# Substitutions in a helical minibinder against riboflavin kinase

The binder covers a surface of riboflavin kinase from Euryarchaeota where nonpolar side chains, several of them prolines, lie beside glycine-containing loops with exposed backbone. The structures and binding effects described here all come from computation, and none has been measured.

Target sequence: MRHEYADYCQVFGSGREEFVLQGTVISGLGEGRYYMSLEPYVQQFSQKIGFAPYPGTLNIRLEPSSMQVRKRLDQLEWVRIHGFSAEGRTFGDARCLPCSIAGIPCGIVIPGRTHYPDDVLELIAPVALREALRINDMDEVKVEVAP

Starting binder, 94 residues: SELERLVDALVEALARRSRALRPKRGDLERQLREVFRSILSSGDRGASQQALAYFLVDLVIKQGRRDPEFARAIAALYWRFVRLVRRIRRRRER

Backbone model:
Amino acid sequence: MRHEYADYCQVFGSGREEFVLQGTVISGLGEGRYYMSLEPYVQQFSQKIGFAPYPGTLNIRLEPSSMQVRKRLDQLEWVRIHGFSAEGRTFGDARCLPCSIAGIPCGIVIPGRTHYPDDVLELIAPVALREALRINDMDEVKVEVAP
Amino acid sequence: SELERLVDALVEALARRSRALRPKRGDLERQLREVFRSILSSGDRGASQQALAYFLVDLVIKQGRRDPEFARAIAALYWRFVRLVRRIRRRRER
């Protein structure tokens, strides 16, 4: 009985798990530009994830095979983005998960009261991802969650 | 220190994988140290941190298409730096 437990621990016992999501680019409602331009949100992204977002989001629909991984993301530690009140309006909380697409640092953003299904994700980045990656609707993307 | 290790790792990744940056390794190291210290010490409201993000993204776009391992290494180092900055700022708020 040689090293069977040790071999298992090297493969499965590290405790680290790679979180990778596959999806395709879809059109959103266009509201990401407005919300990612609001200074109290931008300031928190800058402080907490290191960049001010490009004003806009990339929306993706996850492949069905990624949905098991998607559900497990809820167990990770998300960055909280606090809501605020300004000019008689209330803007809600959101959570942000650091990630990357093709090495570009991004964030998965989920508002506290999202109306999107679980297989639609919104992504922020310091640059316009469509231009930077030369991608359009129906193109495939791989999202790698930051360790 | 943890900052020095991050700077060394970033310089090594850039010098190893970028022909344009390899001969400028010493200048690159000095400039990155200055930028990182500015981010950690500053009231510049994140201008230096944003400039670093743009610099790294530009490198990833130009070289990462041909070298996905480079792109992943740069992204990993970026997030390690972001976490370091947050830890240091939390301690200063005490």
């Amino acid at each position: 009985m040689r090293h069977e437990y040790a071999d298992y621990c090297q493969v499965f016992g590290s405790g680290r798990e790679e979180f990778v999501l596959q999806g395709t680019v879809i059109s959103g409602l266009g509201e990401g530009r407005y919300y990612m331009s609001l200074e109290p949100y931008v300031q928190q992204f800058s402080q907490k994830i290191g960049f001010a977002p490009y004003p806009g989001t990339l929306n993706i629909r996850l492949e069905p095979s990624s949905m098991q991984v998607r559900k497990r993301l809820d167990q990770l530690e998300w960055v909280r983005i606090h809501g605020f009140s300004a000019e008689g309006r209330t803007f809600g909380d959101a959570r942000c998960l650091p990630c990357s697409i093709a090495g570009i640092p991004c964030g998965i953003v989920i508002p506290g009261r999202t109306h999107y299904p679980d297989d639609v994700l919104e992504l922020i980045a310091p640059v316009a991802l469509r231009e930077a990656l030369r991608i359009n609707d129906m193109d495939e993307v791989k999202v790698e969650v930051a360790p | 220190s943890e900052l020095e290790r991050l700077v060394d790792a970033l310089v090594e990744a850039l010098a190893r994988r970028s022909r344009a940056l390899r001969p400028k390794r010493g200048d690159l190291e000095r400039q990155l140290r200055e930028v990182f210290r500015s981010i950690l010490s500053s009231g510049d409201r994140g201008a230096s941190q944003q400039a670093l993000a743009y610099f790294l993204v530009d490198l990833v776009i130009k070289q990462g298409r041909r070298d996905p391992e480079f792109a992943r290494a740069i992204a990993a180092l970026y997030w390690r730096f972001v976490r370091l900055v947050r830890r240091i700022r939390r301690r200063r708020e005490r």

At the start, binder helix 3 runs from the target loop at Gly50–Ala52 across target Pro126, Val127 and Ile104. On binder helix 4, Tyr78 hydrogen-bonds to the backbone of target Ile49 and Gly50, while Trp79 lies against target Ile49, Pro98, Pro105 and Ala146. Each variant is compared with the parent sequence, meaning the best design so far.

## 1. R19P/Q49N

The R19P/Q49N variant's predicted grip on the target is looser than before. Binder Asn49 touches target Gly50 as the longer glutamine did, while binder Trp79 loses its hydrogen bond to target Ser100. Binder position 19 has no steady target contact, but proline there may disturb helix 2. The contacts do not settle the cause.

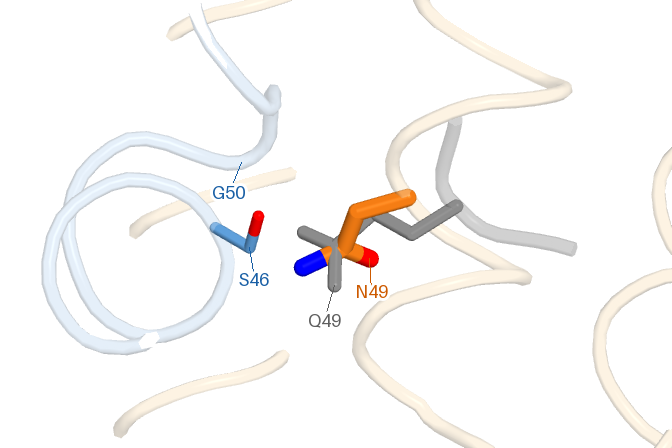
Q49N near target Ser46 and Gly50, with the old side chain gray, the new one orange and target residues blue. Here and below, any dashes link polar atoms that lie close in one sampled model; only those that persist from model to model count as bonds in the text.

## 2. Q50I/A71S

The Q50I/A71S change seems to hurt predicted binding. Binder Gln50 rests on target Phe51 and Ala52 and hydrogen-bonds to the latter's backbone. An isoleucine side chain cannot make that bond, and it meets target Ser46 instead as the binder shifts. Binder position 71 only grazes the target either way, so losing the glutamine is the likelier cause.

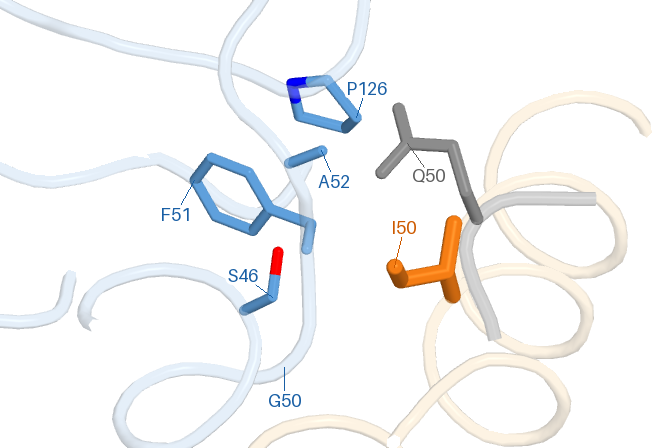
Q50I with target Ser46, Phe51 and Ala52.

## 3. Q49N/I61T/R65K/R89K

Binding is modelled for Q49N/I61T/R65K/R89K, and the set weakens it. Binder Ile61 sits against target Ala132, which the smaller, more polar threonine hardly reaches. Binder Lys65 loses arginine's packing on target Arg134 but keeps a positive charge near it. Binder Asn49 still meets target Gly50, and binder position 89 gives up only a marginal contact. Thinner packing around the end of helix 3 may explain the decline.

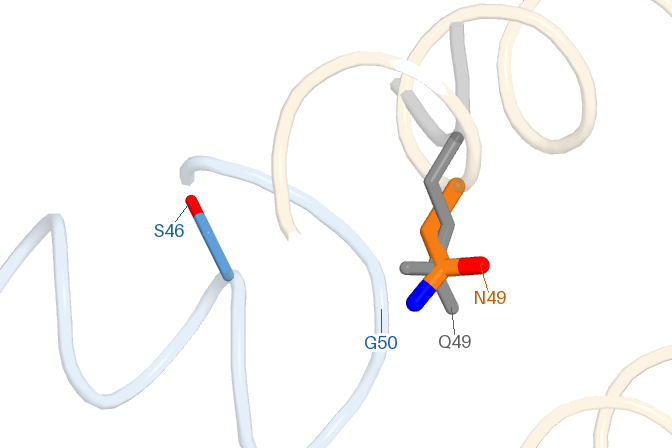
Q49N near target Ser46 and Gly50, with the old binder superposed on the new pose.

## 4. Q50F/V60N/R83L/R86D

With Q50F/V60N/R83L/R86D, binding drops sharply in the model, and the binder cannot be placed reliably. The substitutions remove binder Gln50 and Arg83, which hydrogen-bond to the backbone of target Ala52 and Pro147, respectively. They also replace the residues resting on target Gly103 and Lys48. Any of these losses could contribute.

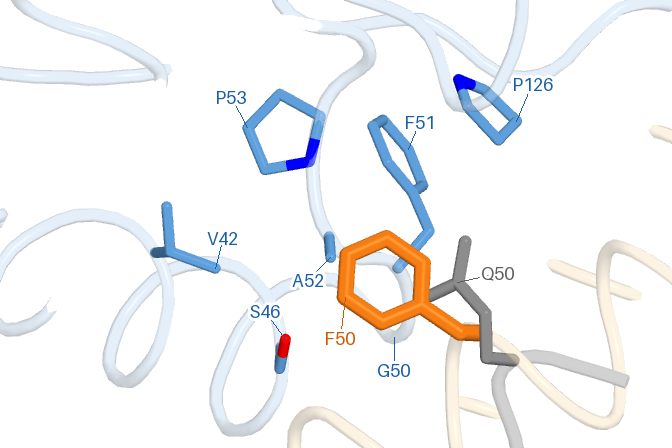
Q50F near target Phe51 and Ala52, with the variant superposed on the earlier pose.

## 5. W79E/R86Y

The W79E/R86Y variant's computed hold is far looser than the parent's. Binder Glu79 makes hydrogen bonds to target Ser100 and Ala146 but loses tryptophan's contacts with target Ile49 and Pro105. Binder position 86 moves from target Lys48 to target Val79, and in the shifted pose binder Gln50 leaves target Ala52. A small charged group is probably a poor replacement for a broad ring on this nonpolar patch.

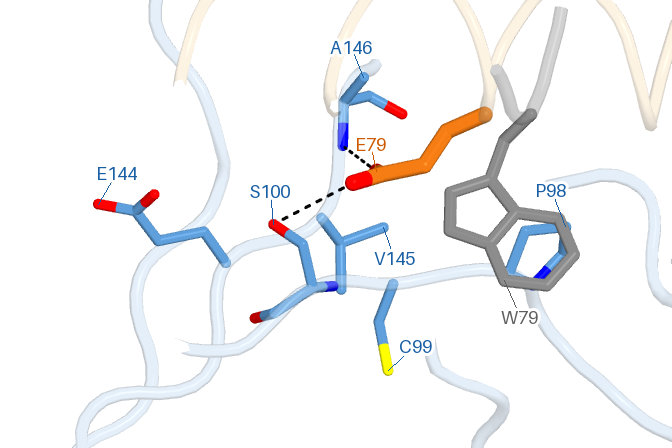
W79E with target Pro98, Ser100 and Ala146, with the old binder superposed on the new pose.

## 6. L3P/F36Y/Q49L/Y54Q

The L3P/F36Y/Q49L/Y54Q change appears to harm modelled binding. Binder Tyr54 lies on target Pro126, whereas glutamine finds no lasting partner. Binder Leu49 keeps the contact with target Gly50, and the other two substitutions are off the interface. Aromatic rings pack well on proline, so losing the ring is a plausible cost, though it is not tested alone.

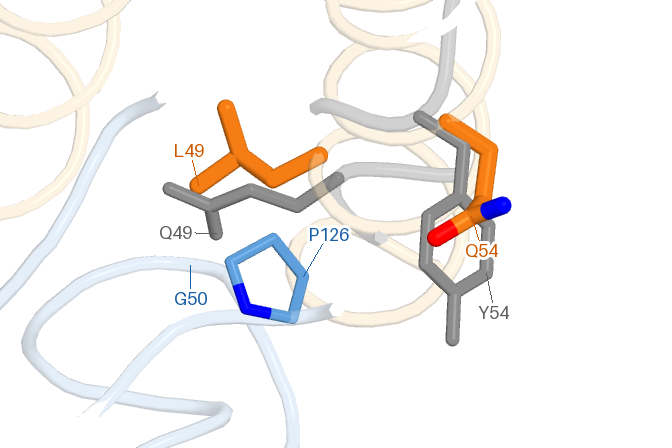
Q49L/Y54Q with target Gly50 and Pro126, with the old binder superposed on the new pose.

## 7. V60L/Y78W/W79Y/R86F

Evaluated by computation, V60L/Y78W/W79Y/R86F hurts binding badly and leaves no dependable pose. In the parent, binder Tyr78 and Trp79 each combine ring packing with hydrogen bonding to the target backbone. Exchanging them changes both ring size and donor position, which may spoil the fit. The new side chains facing target Gly103 and Lys48 could also contribute.

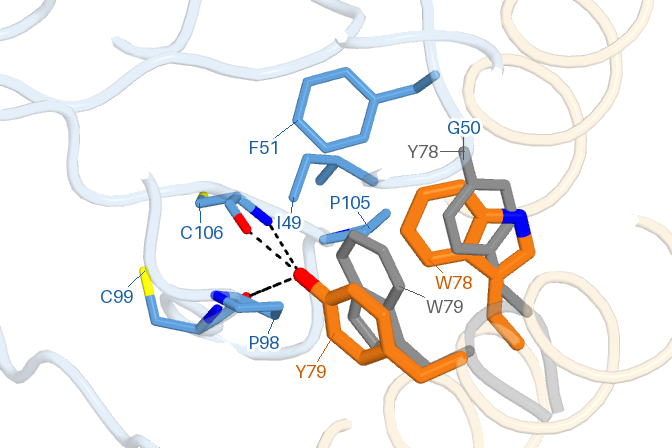
Y78W/W79Y with target Ile49, Gly50, Pro98 and Pro105.

## 8. K24F/G46D/F55Y/R94Q

With K24F/G46D/F55Y/R94Q, predicted binding rises, and this variant becomes the parent sequence. Binder Asp46 reaches target Ser46, where glycine made no steady contact, while the other three positions stay off the target. As the pose adjusts, binder Leu10, Ala53 and Tyr78 gain contacts with target Phe12, Pro126 and Phe51, respectively.

The aspartate is the most direct explanation, but the other substitutions may act through the fold. Binder Trp79 again loses its bond to target Ser100, so that bond appears dispensable.

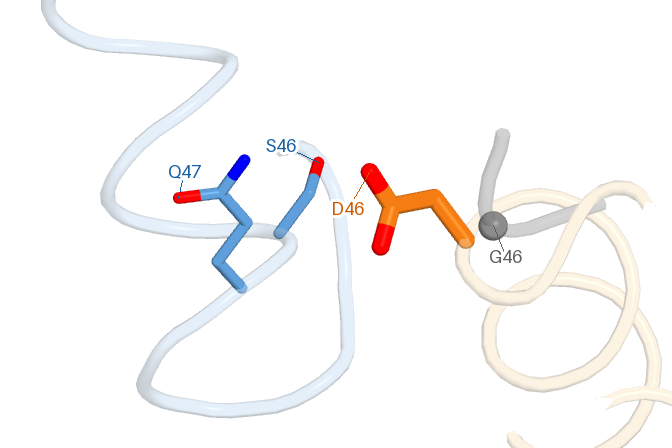
G46D near target Ser46 and Gln47, with the old binder superposed on the new pose.

## 9. D46E/Y78A/R83F/R87F

The D46E/Y78A/R83F/R87F variant's expected grip is much looser, and its placement is uncertain. Alanine removes the binder Tyr78 ring from target Gly50, Phe51 and Pro105, along with its hydroxyl. Binder Phe83 cannot reproduce arginine's hydrogen bond to target Pro147. These losses look more serious than lengthening binder Asp46 or replacing the lightly engaged binder Arg87, although the effects cannot be separated.

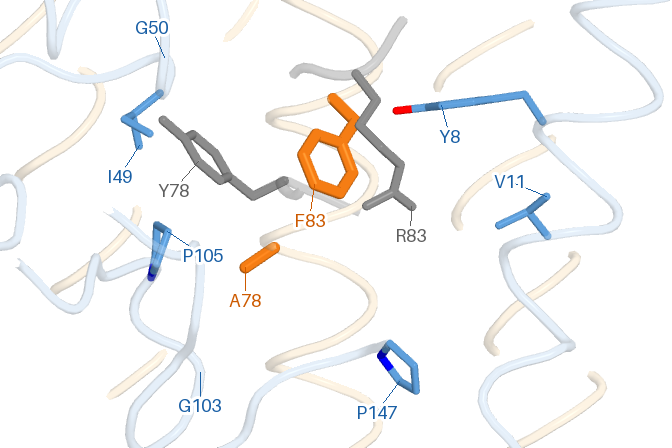
Y78A/R83F with target Ile49, Gly50, Pro105 and Pro147.

## 10. Y54W/V60P/R72H/R86K

The Y54W/V60P/R72H/R86K change seems to hurt greatly in the prediction. Binder Trp54 only brushes target Pro126, where tyrosine covered both it and target Val127. Binder His72 trades arginine's salt bridge with target Glu144 for hydrogen bonds, and binder Lys86 stays on target Lys48. Binder Pro60 still touches target Gly103, but proline lacks a backbone amide hydrogen and may distort helix 3.

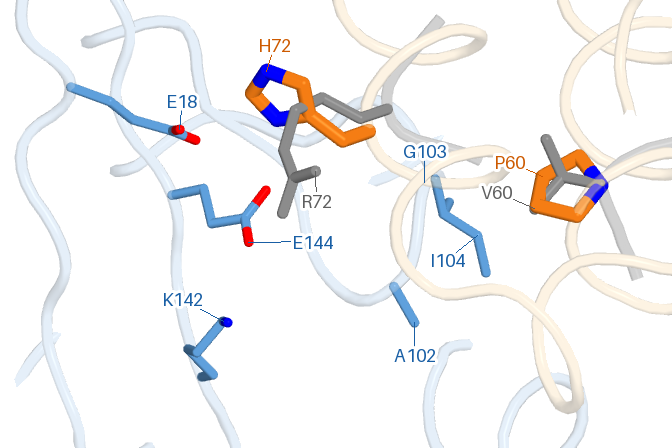
V60P/R72H with target Glu18, Gly103 and Glu144.

## 11. A9H/V82T

Binding is computed for A9H/V82T, which neither helps nor hurts appreciably, so the parent is kept. Threonine has nearly the shape of valine and preserves the contact between binder position 82 and target Ile49. Binder His9 merely skims target Tyr5.

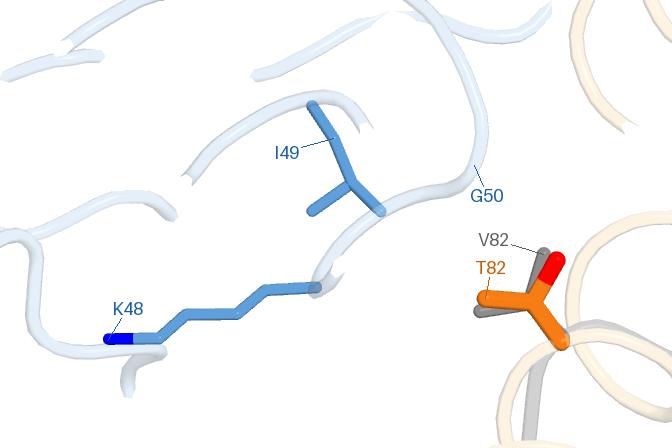
V82T with target Lys48, Ile49 and Gly50.

## 12. D46T/V57I/A75T/W79Y

With D46T/V57I/A75T/W79Y, modelled binding falls steeply. Binder Tyr79 still bonds to the target backbone but no longer reaches target Ile49, and neighbouring binder Tyr78 loses its hydrogen bond to that residue. Binder Thr46 nearly lets go of target Ser46. Binder Ile57 and Thr75 gain contacts without rescuing the variant. The smaller ring may fit poorly, or the added bulk nearby may unsettle the aromatic pair.

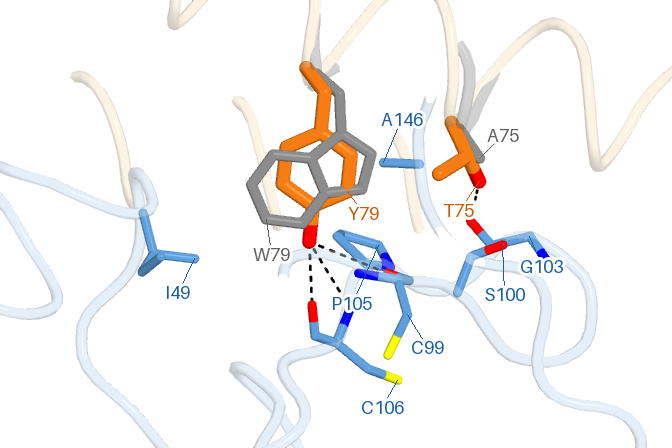
A75T/W79Y with target Ile49, Cys99, Gly103 and Pro105.

## 13. A9P/L10F/A53S/R72G

The A9P/L10F/A53S/R72G variant is predicted to grip more loosely. Binder Gly72 forfeits the salt bridge with target Glu144, and binder Phe10 loses leucine's contact with target Phe12. Binder Ser53 bonds to the backbone of target Gly50 instead of resting on target Pro126. Proline and glycine also tend to destabilize helices, so the cost may lie in both fold and interface.

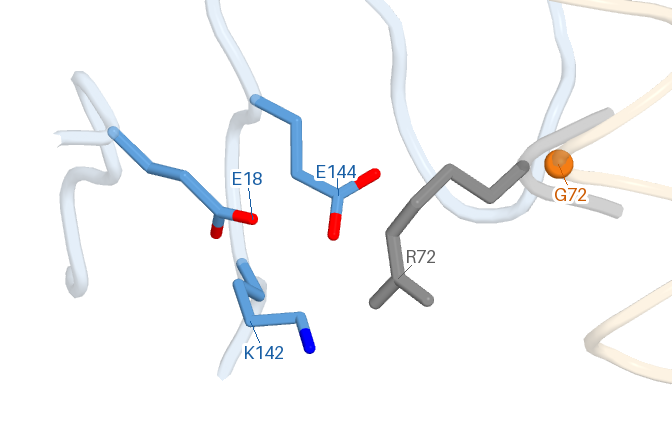
R72G with target Glu18, Lys142 and Glu144.

## 14. A13E/R87A

The A13E/R87A change seems to do little to predicted binding and is not carried forward. Binder position 13 has no stable contact in either form, and binder position 87 remains at the fringe of target Val11. New contacts from binder Ile88 and Arg91 to target Tyr8 bring no evident benefit.

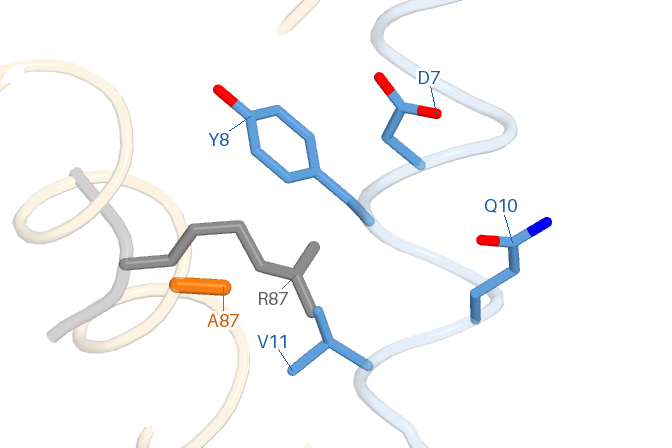
R87A near target Tyr8 and Val11.

## 15. Y54F/R87E

Evaluated in the model, Y54F/R87E leaves binding about the same, and the parent stands. Binder Phe54 covers target Pro126 and Val127 as tyrosine does, suggesting that the ring matters more than the hydroxyl. Binder Glu87 gains a hydrogen bond to target Tyr8, with no net advantage for the variant.

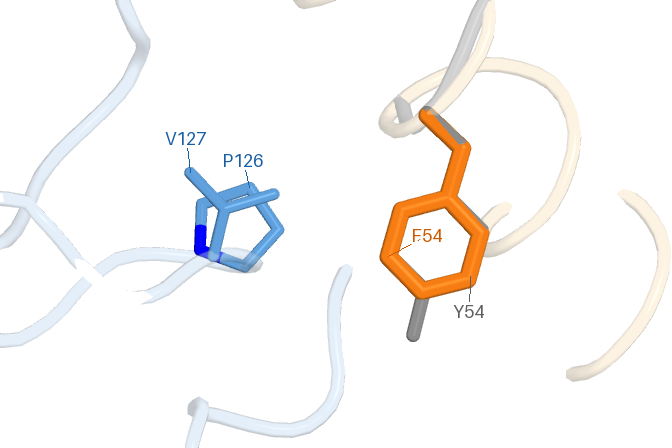
Y54F with target Pro126 and Val127.

## 16. R80I/V82G

With R80I/V82G, computed binding holds roughly steady, and neither substitution is retained. Binder Ile80 exchanges arginine's hydrogen bonds to the backbone of target Val11 and Phe12 for wider nonpolar contact, extending to target Tyr8 and Pro147. Binder Gly82 gives up target Ile49. The effects may cancel, or both may be small.

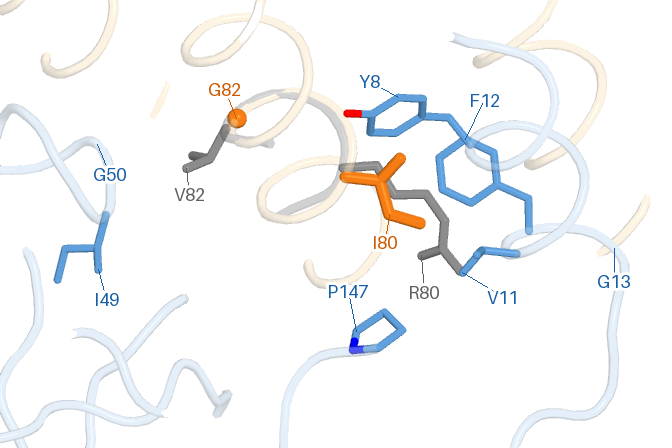
R80I/V82G with target Tyr8, Val11, Phe12 and Ile49.

## 17. R45P/A71R

The R45P/A71R variant's predicted grip is tighter, making it the new parent sequence. Binder Arg71 settles against target Ala102, which alanine scarcely reached. Binder Pro45 has no steady target contact and lies near the start of helix 3, where proline is more easily accommodated than in mid-helix.

In the shifted pose, binder Leu6 meets target Tyr5, and binder Arg17 and Ala76 meet target Phe12. Binder Arg65 is also no longer close to the like charge of target Arg134. Either substitution, or both, could drive these changes.

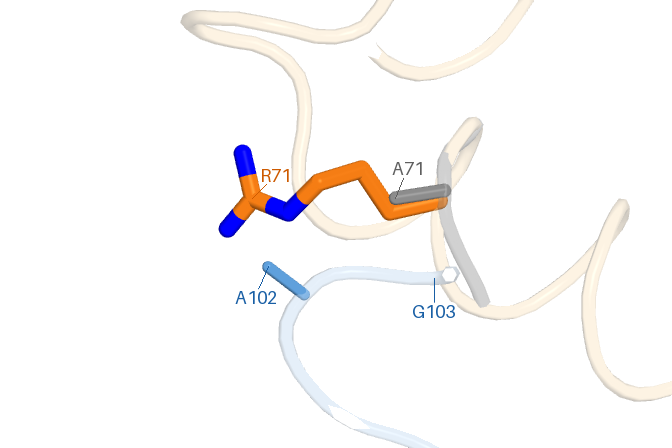
A71R with target Ala102 and Gly103.

## 18. R71T/W79M/R80W/R89T

The R71T/W79M/R80W/R89T change appears to damage predicted binding severely, and no trustworthy pose emerges. Methionine has neither the flat ring nor the hydrogen-bond donor of binder Trp79, which makes it the leading suspect. The binder arginines lying on target Ala102 and Phe12 are replaced too, so the cause may be shared.

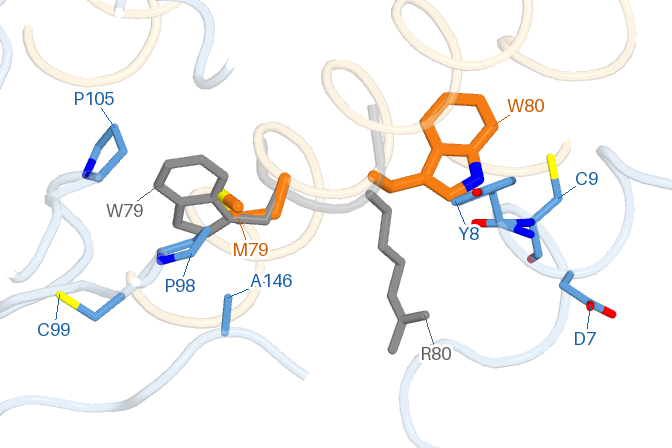
W79M/R80W near target Tyr8, Pro98 and Pro105, with the variant superposed on the earlier pose.

## The final design and what the target wants

The best design by prediction is variant 17, which carries K24F/R45P/G46D/F55Y/A71R/R94Q relative to the start and has a confidently modelled interface.

Final sequence: SELERLVDALVEALARRSRALRPFRGDLERQLREVFRSILSSGDPDASQQALAYYLVDLVIKQGRRDPEFRRAIAALYWRFVRLVRRIRRRREQ

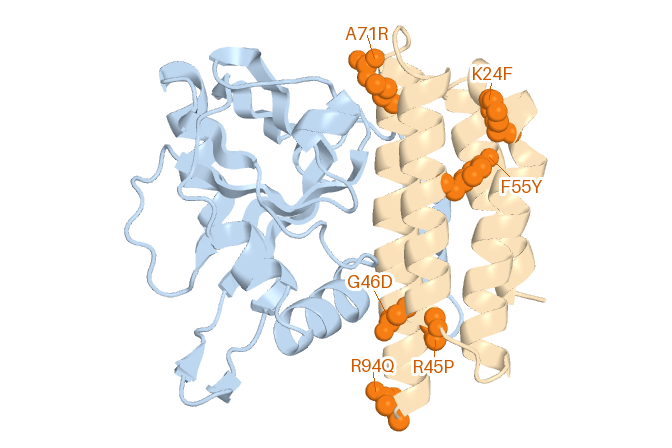
The final complex, with the target pale blue, the binder pale orange and side chains that differ from the start as orange spheres.

The predictions favor an interface built around binder Tyr78 and Trp79, whose rings cover the nonpolar surface around target Ile49, Pro98 and Pro105 while their polar groups can bond to exposed backbone. Every variant that replaces either fares far worse, although each carries other substitutions too.

On binder helix 3, the favored pattern is Gln50 for the backbone of target Ala52, tyrosine or phenylalanine at position 54 for target Pro126, and aliphatic side chains at positions 57, 60 and 61. Binder Arg72 and Arg83 are also worth keeping, on evidence from combined substitutions. The predicted gains preserve this core and add contacts around it, from binder Asp46 and Arg71 and from helix 1 to the target's N-terminal region. Binder positions 13, 82 and 87 appear more forgiving.

The predictions argue against placing proline within the contacting helices, shrinking or exchanging the central aromatic pair, and giving up nonpolar packing in that core for additional hydrogen bonds.